Scientist: What surface does this minibinder cover on its target, a nucleoid-associated protein from Katanobacteria?

The target sequence is: MLNPQQIFKFKKAQSQIKKQLEQIFAQIDKGNISVLVRGDKKIEKIAVDGEERKDIKEAVNEAIKEAEKKAEKQMRGQSEELMGLFR

The starting binder is: MSAEKRLLYRLTIKGDKEIVEIIKLVKRAFERKAKKDGKNAKRYKADARILQKVIEILEDAIKNLEAAL

Predicted complex (target, then binder):
């Protein structure tokens, strides 16, 4: 079982990596479609013929968020169990 | 390339691959809606084709990131 200091250190490293990923943006343009993606698994913009398609972007981001919520519930339990095995 | 930059590239690649898989699911949902809702079928099919192009764009971006490793 990890002690509180080890858990704090691990969570601090995760937070720092997350902050760095949130600052990474990649814009890719191909043909009439433009996609702006963040390094932290979020679509910032989808445009077709120069017109932003917020409806498509929001549908995708909602699906990403829902998948992350389900994964986070499972990984939170599994992560704590795995850390206990490696103490 | 630094170890930190290499880690960020690998995490970005992993995240982008997960986004691609989720977009494939959304595309299939639009295709199913097109079959069920004949009134809006044209719109759903058009949006599914847009998502297919987005998938291809992201897959190319992933290949470029992997090549930079």
């Amino acid at each position: 079982m990890l002690n509180p200091q080890q858990i704090f250190k691990f969570k601090k490293a995760q937070s720092q990596i997350k902050k760095q990923l949130e600052q990474i943006f990649a814009q890719i343009d191909k043909g009439n479609i433009s996609v702006l993606v963040r390094g932290d698994k979020k679509i910032e913009k989808i445009a077709v013929d120069g017109e932003e398609r917020k409806d498509i972007k929001e549908a995708v981001n909602e699906a990403i968020k829902e998948a992350e919520k389900k994964a986070e519930k499972q990984m939170r339990g599994q992560s704590e169990e795995l850390m206990g095995l490696f103490r | 390339m630094s170890a930190e930059k290499r880690l960020l590239y690998r995490l970005t690649i992993k995240g982008d691959k997960e986004i691609v898989e989720i977009i494939k699911l959304v595309k299939r949902a639009f295709e199913r809606k097109a079959k069920k809702d004949g009134k809006n079928a044209k719109r759903y099919k058009a949006d599914a084709r847009i998502l297919q192009k987005v998938i291809e764009i992201l897959e190319d971006a992933i290949k470029n990131l992997e090549a930079a490793l």

Colleague: It covers a largely hydrophobic surface built from helices and strands. Binder helix 1 lies against target Gln20, Leu21, Lys41, Ile43 and the helical stretch around Val60 and Ile64. Helix 2 covers the target's strand residues Ile28, Lys30, Ile33, Val35 and Val48, along with Arg53 and Ile56. All the structures and binding effects we discuss are computed, not measured. Each trial modifies the template, meaning the best design so far.

Scientist: What happens on changing binder aspartate 60 to lysine?

Colleague: Predicted affinity decreases, so the template stays. Asp60, on helix 2, forms a salt bridge with target Lys30. The new lysine cannot be placed reliably, but it presumably turns that attraction into repulsion.

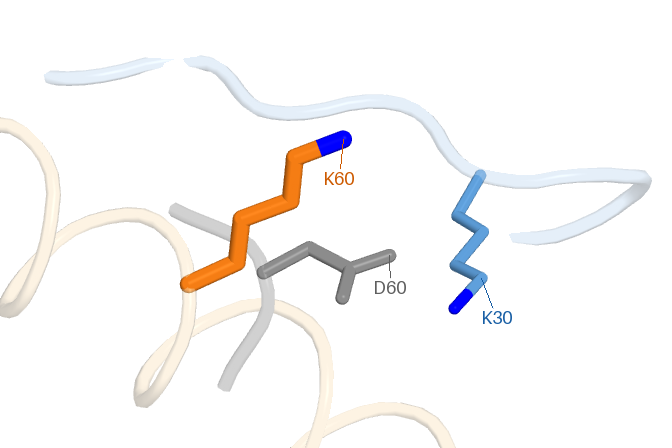
Binder aspartate 60 to lysine is shown beside target Lys30, with the old side chain gray, the new one orange and the target blue. Here and below, any dashes link polar atoms that lie close in one sampled model; only those that persist from model to model count as bonds in the text.

Scientist: How about glutamate 4 to lysine together with isoleucine 22 to serine?

Colleague: The pair brings a large predicted gain and becomes the template. Both positions are on helix 1 and keep their partners: Lys4 hydrogen-bonds to target Gln20, and Ser22 rests against target Ala63 and Ile64. Binder Val26 also gains contact with target Ala59. The smaller serine may let the helices settle closer, though this trial cannot credit either replacement alone.

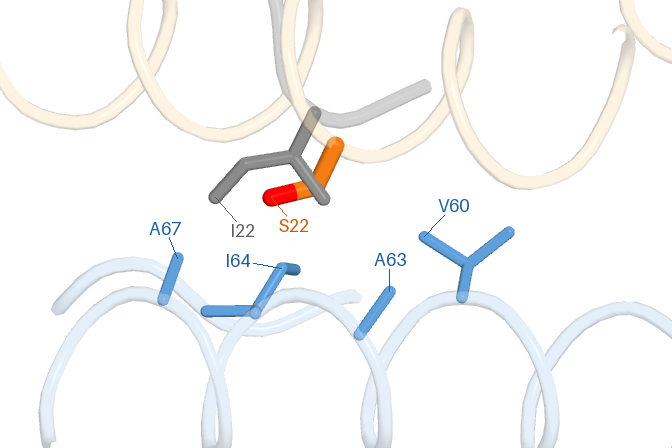
Binder isoleucine 22 to serine is shown with target Val60, Ala63, Ile64 and Ala67.

Scientist: And serine 22 to tryptophan?

Colleague: That ranks far worse, and serine stays. Ser22 sits directly against target Ala63 and Ile64, where a bulky indole ring probably has too little room. The tryptophan's own position is uncertain.

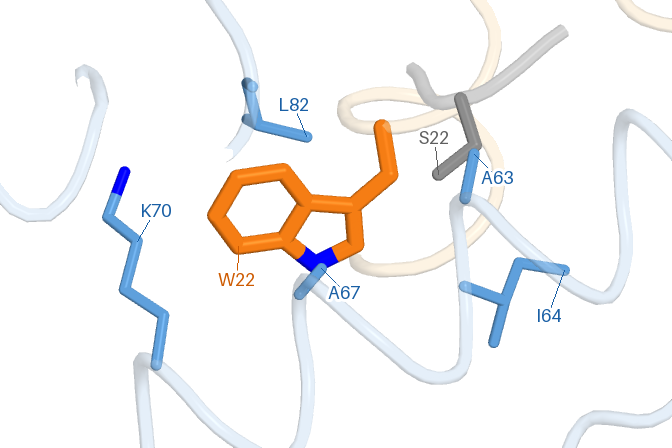
Binder serine 22 to tryptophan appears with target Ala63, Ile64, Ala67, Lys70 and Leu82.

Scientist: What about leucine 11 to methionine with aspartate 16 to isoleucine?

Colleague: Predicted affinity is essentially unchanged, and neither is kept. On helix 1, Met11 retains leucine's contact with target Leu21 and also reaches Ile17. Position 16 only grazes target Val37 with either side chain. A conservative hydrophobic swap and a peripheral change seem to add up to little.

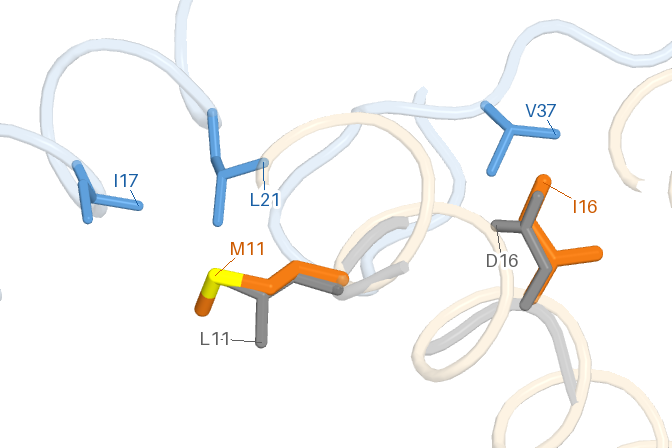
Binder leucine 11 to methionine and aspartate 16 to isoleucine appear with target Ile17, Leu21 and Val37.

Scientist: How does leucine 7 to phenylalanine fare?

Colleague: It is a much poorer predicted binder and is set aside. Leu7, on helix 1, packs against target Ile17, which the phenylalanine only brushes. Binder Leu11 also loses its contact with target Leu21, suggesting that the rigid ring disturbs packing a helical turn away.

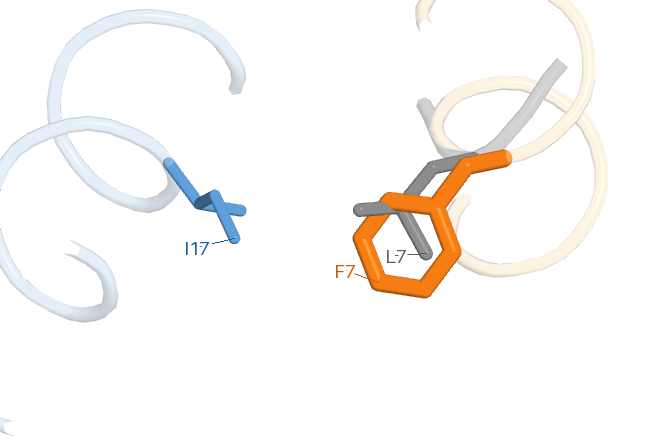
Binder leucine 7 to phenylalanine is drawn beside target Ile17.

Scientist: On helix 2, what does isoleucine 57 to lysine do?

Colleague: It causes a large predicted loss, so isoleucine remains. Ile57 lies across target Ile28, Lys30 and Ile33. There is no dependable structure for the replacement, but lysine would bring a charge onto a mostly nonpolar patch, next to another lysine.

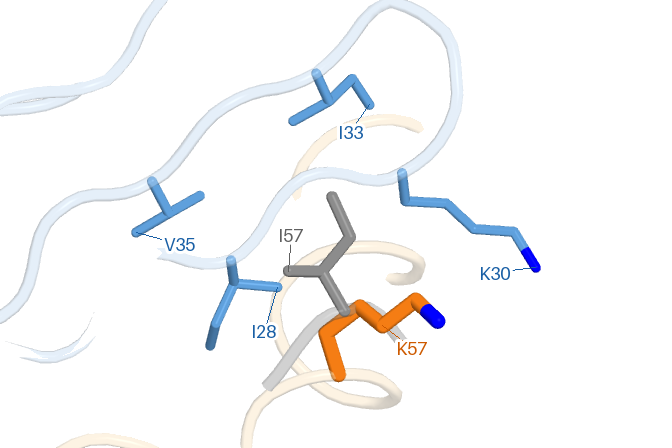
Binder isoleucine 57 to lysine is shown with target Ile28, Lys30, Ile33 and Val35.

Scientist: And isoleucine 57 to glutamine?

Colleague: This also ranks far worse than the template and is dropped. Glutamine's contacts are unresolved, but it is neutral, so charge alone cannot explain both results. Losing isoleucine's hydrophobic fit against the target strands is the likelier common cause.

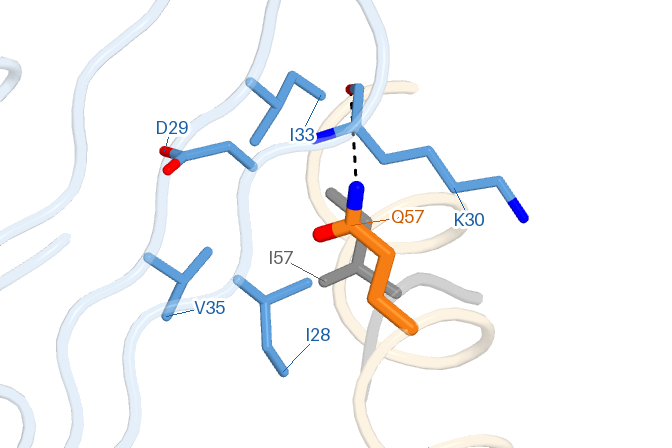
Binder isoleucine 57 to glutamine appears with target Ile28, Asp29, Lys30, Ile33 and Val35.

Scientist: What comes of glutamate 18 to lysine plus valine 54 to leucine?

Colleague: Predicted affinity decreases sharply, and the template stands. Glu18, on helix 1, forms a salt bridge with target Lys41, while Val54, on helix 2, meets target Val35. Neither new side chain is placed with confidence. Charge repulsion, crowding by the longer leucine, or both could be responsible.

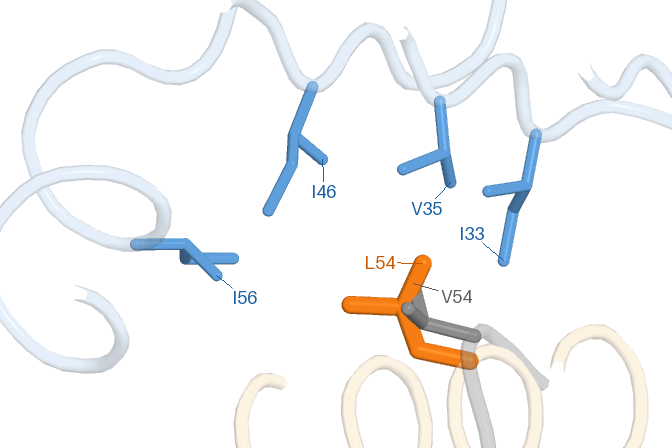
Binder valine 54 to leucine is drawn with target Ile33, Val35, Ile46 and Ile56.

Scientist: What about isoleucine 50 to tryptophan?

Colleague: It is predicted to destabilize the complex greatly and is not kept. Ile50, on helix 2, nestles against target Val48 and Ile56. Where the tryptophan would sit is unclear, but since it is also hydrophobic, its size and shape are the probable trouble.

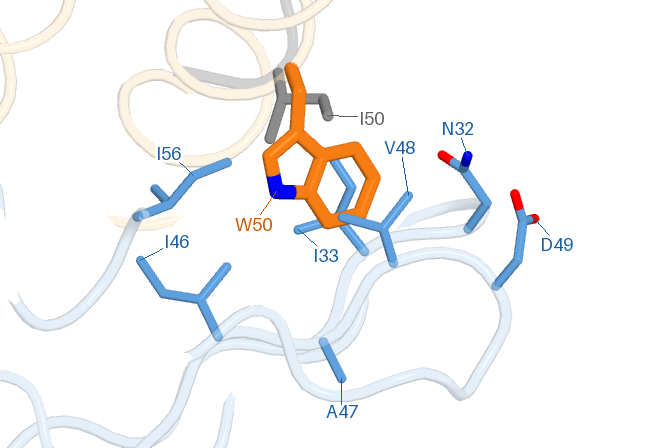
Binder isoleucine 50 to tryptophan is overlaid on the template's pose, near target Ile33, Ile46, Val48 and Ile56.

Scientist: And glutamate 18 to lysine with isoleucine 19 to tyrosine?

Colleague: The predicted loss is large, so both are discarded. In the template, Glu18 pairs with target Lys41, and its neighbour Ile19 packs against target Lys41, Ile43 and Ile64. The variant's arrangement is uncertain. It may both break the salt bridge and overfill a hydrophobic site, and these effects cannot be separated here.

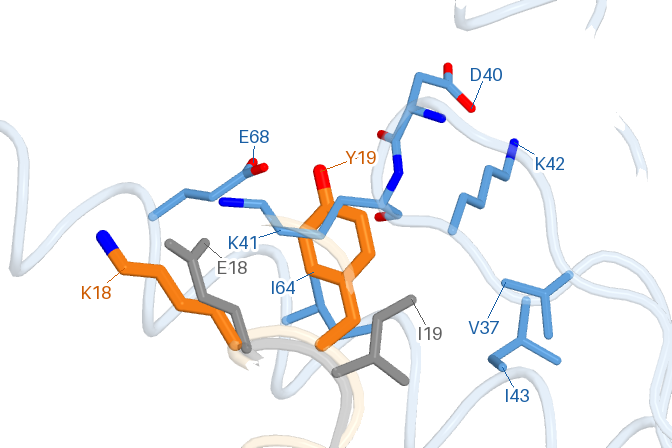
Binder glutamate 18 to lysine and isoleucine 19 to tyrosine are overlaid on the template's pose, near target Lys41, Ile43 and Ile64.

Scientist: How about leucine 8 to phenylalanine with valine 26 to isoleucine?

Colleague: The pair ranks far worse, leaving the template as it is. Along helix 1, Leu8 touches target Ile17, Gln20 and Leu21, and Val26 touches target Ala59 and Val60. Both replacements add bulk where packing may already be snug, but neither has a trustworthy modelled position or can be blamed alone.

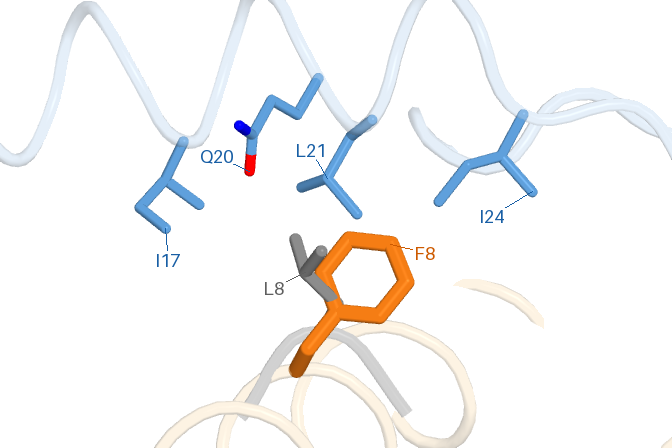
Binder leucine 8 to phenylalanine is laid onto the template's pose, with target Ile17, Gln20, Leu21 and Ile24.

Scientist: What does isoleucine 57 to glutamate give?

Colleague: A much poorer predicted binder, so Ile57 stays. Glutamate could in principle pair with target Lys30, but no reliable geometry emerges. Positive, neutral polar and negative side chains all lose here, which suggests that target Ile28 and Ile33 need a nonpolar partner.

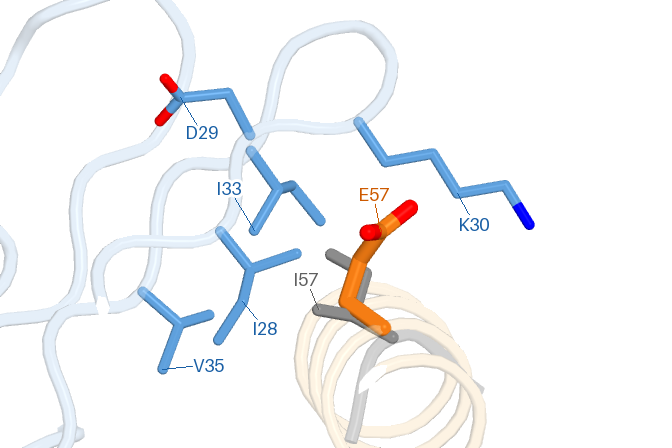
Binder isoleucine 57 to glutamate is laid onto the template's pose, with target Ile28, Lys30, Ile33 and Val35.

Scientist: And serine 22 to phenylalanine?

Colleague: Predicted affinity decreases steeply, and serine is retained. The ring's placement is undetermined but, like tryptophan, it probably cannot fit where serine meets target Ala63 and Ile64.

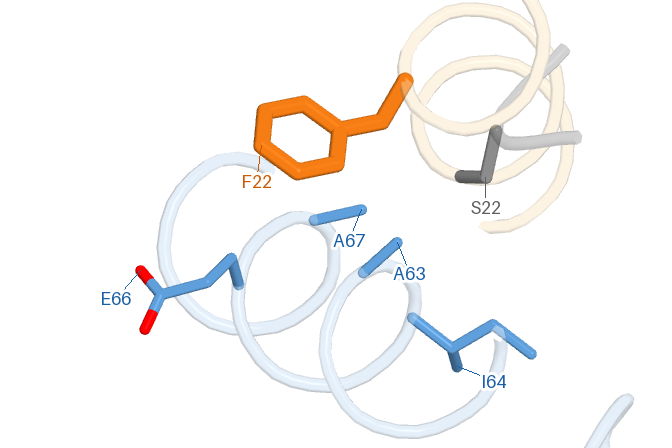
Binder serine 22 to phenylalanine appears with target Ala63, Ile64, Glu66 and Ala67.

Scientist: What happens with threonine 12 to valine?

Colleague: Predicted affinity increases, and Val12 joins Lys4 and Ser22 in the template. This helix 1 position only lightly touches target Leu21, Ile24 and Gly39, before and after, so the contacts do not explain the gain. Valine has a methyl in place of threonine's hydroxyl, which may suit these nonpolar surroundings while keeping nearly the same shape.

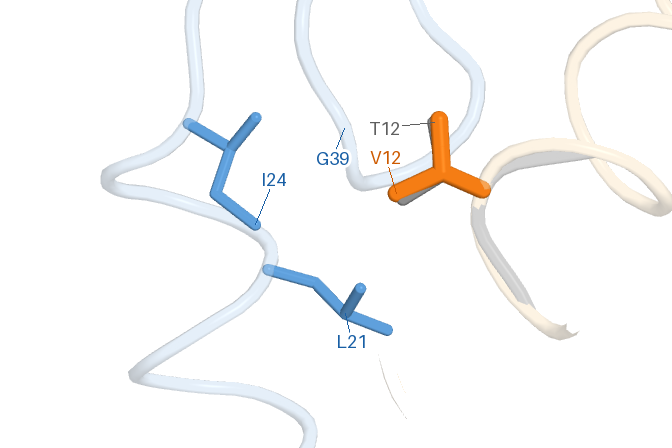
Binder threonine 12 to valine is shown with target Leu21, Ile24 and Gly39.

Scientist: How does arginine 32 to lysine compare?

Colleague: It ranks about level with the template and is not adopted. Neither side chain at this helix 1 position makes lasting contact with the target, and the charge is conserved. Elsewhere, binder Arg43 gains a salt bridge with target Asp55 but also approaches target Arg53, so attraction and repulsion may cancel.

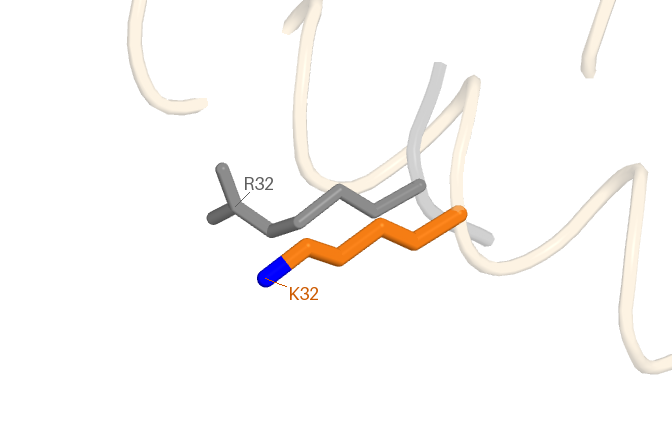
Binder arginine 32 to lysine is shown with no target residue near enough to draw.

Scientist: What about serine 22 to isoleucine with valine 26 to isoleucine?

Colleague: Together they are predicted to destabilize the complex strongly, and neither is carried forward. Ile22 still meets target Ala63 and Ile64, while position 26 keeps target Val60 but loses Ala59. On helix 2, binder Asp47, Ile50 and Leu51 all lose their packing against target Ile56. The combined bulk may wedge the binder away from that target helix.

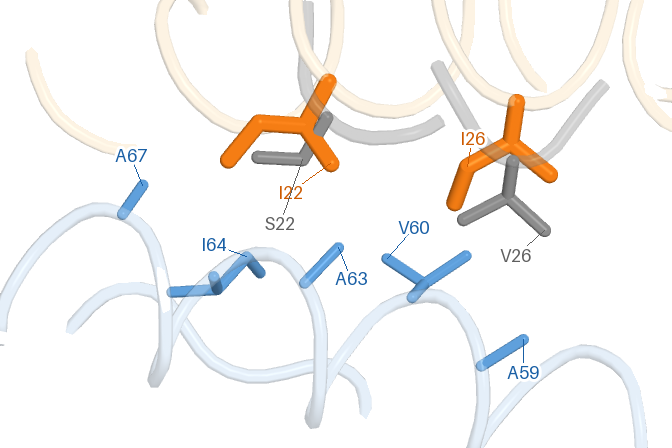
Binder serine 22 to isoleucine and valine 26 to isoleucine appear with target Ala59, Val60, Ala63 and Ile64.

Scientist: And isoleucine 19 to tyrosine with isoleucine 57 to arginine?

Colleague: That is a large predicted loss, so the template holds. Ile19 contacts target Lys41, Ile43 and Ile64, while Ile57 spans target Ile28, Lys30, Ile33 and Val35. The new contacts cannot be established. Arginine fits the pattern of polar residues faring poorly at 57, but Tyr19 never appears alone, so its share is unknown.

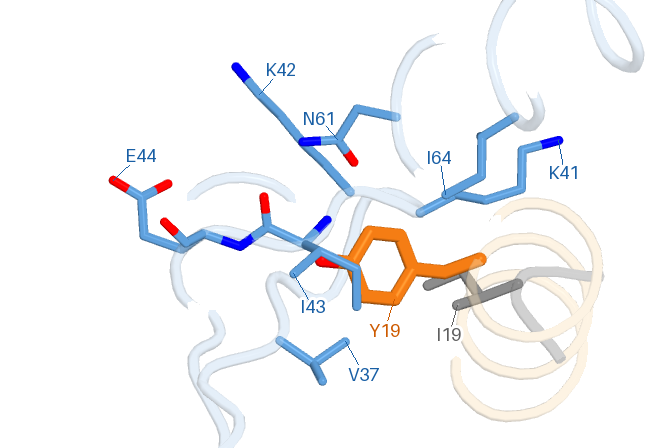
Binder isoleucine 19 to tyrosine is overlaid on the template's pose, near target Val37, Lys41, Ile43 and Ile64.

Scientist: What follows from aspartate 47 to proline with alanine 61 to leucine?

Colleague: Predicted affinity hardly moves, and the template is unchanged. On helix 2, Asp47 forms a salt bridge with target Arg53 and packs against Ile56, but lies near the target's like-charged Asp55. Pro47 merely skims Arg53 and Ile56. Leu61 keeps alanine's contact with target Ile28 and adds Ala26. Less repulsion and extra packing may offset what is lost.

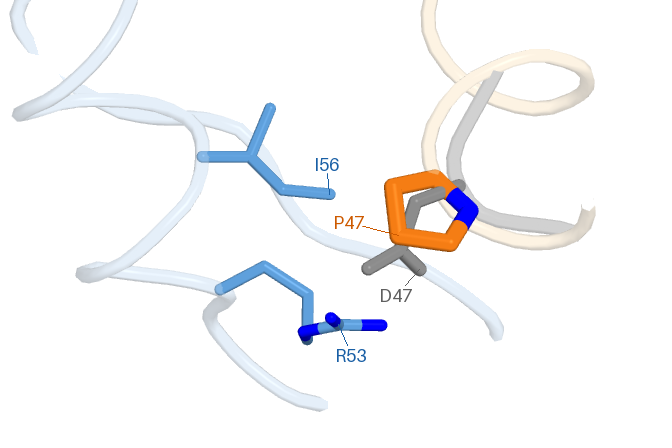
Binder aspartate 47 to proline is drawn with target Arg53 and Ile56.

Scientist: Which design is best overall?

Colleague: The one carrying glutamate 4 to lysine, threonine 12 to valine and isoleucine 22 to serine. It is a far better predicted binder than the start, and its interface is modelled with confidence.

Its sequence is: MSAKKRLLYRLVIKGDKEIVESIKLVKRAFERKAKKDGKNAKRYKADARILQKVIEILEDAIKNLEAAL

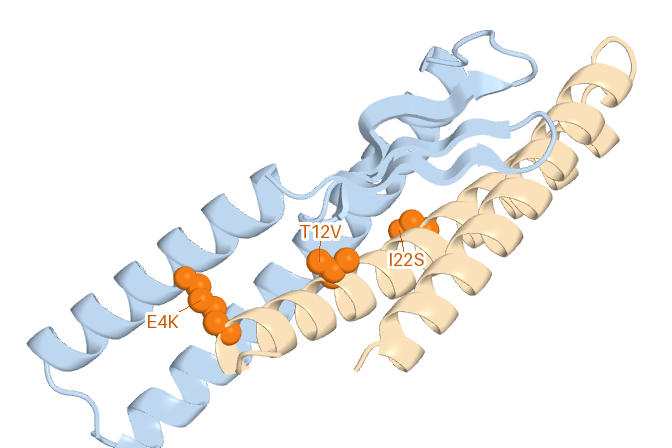
The whole final complex is shown with the target pale blue, the binder pale orange and the side chains that differ from the start as orange spheres.

Scientist: So what does this target want from a binder?

Colleague: The predictions favor two helices presenting closely fitted aliphatic side chains. On helix 1, Leu8 and Leu11 cover target Leu21, Ile19 meets target Ile43 and Ile64, and Ile23 and Val26 cover target Val60. On helix 2, Ile50 and Leu51 hold target Ile56, while Val54 and Ile57 lie on the strands.

They also favor a small residue such as serine at binder position 22, and valine over threonine at 12. Acidic residues suit the target's lysines, with Asp60 facing Lys30 and Glu18 facing Lys41, although Glu18 is only replaced in combination. Lys4 has no demonstrated benefit of its own.

The predictions argue against aromatic rings at binder positions 7, 22 and 50, polar or charged residues at 57, and lysine at 60. Extra bulk at 8, 19, 26 and 54 is suspect too, though that evidence comes only from paired replacements.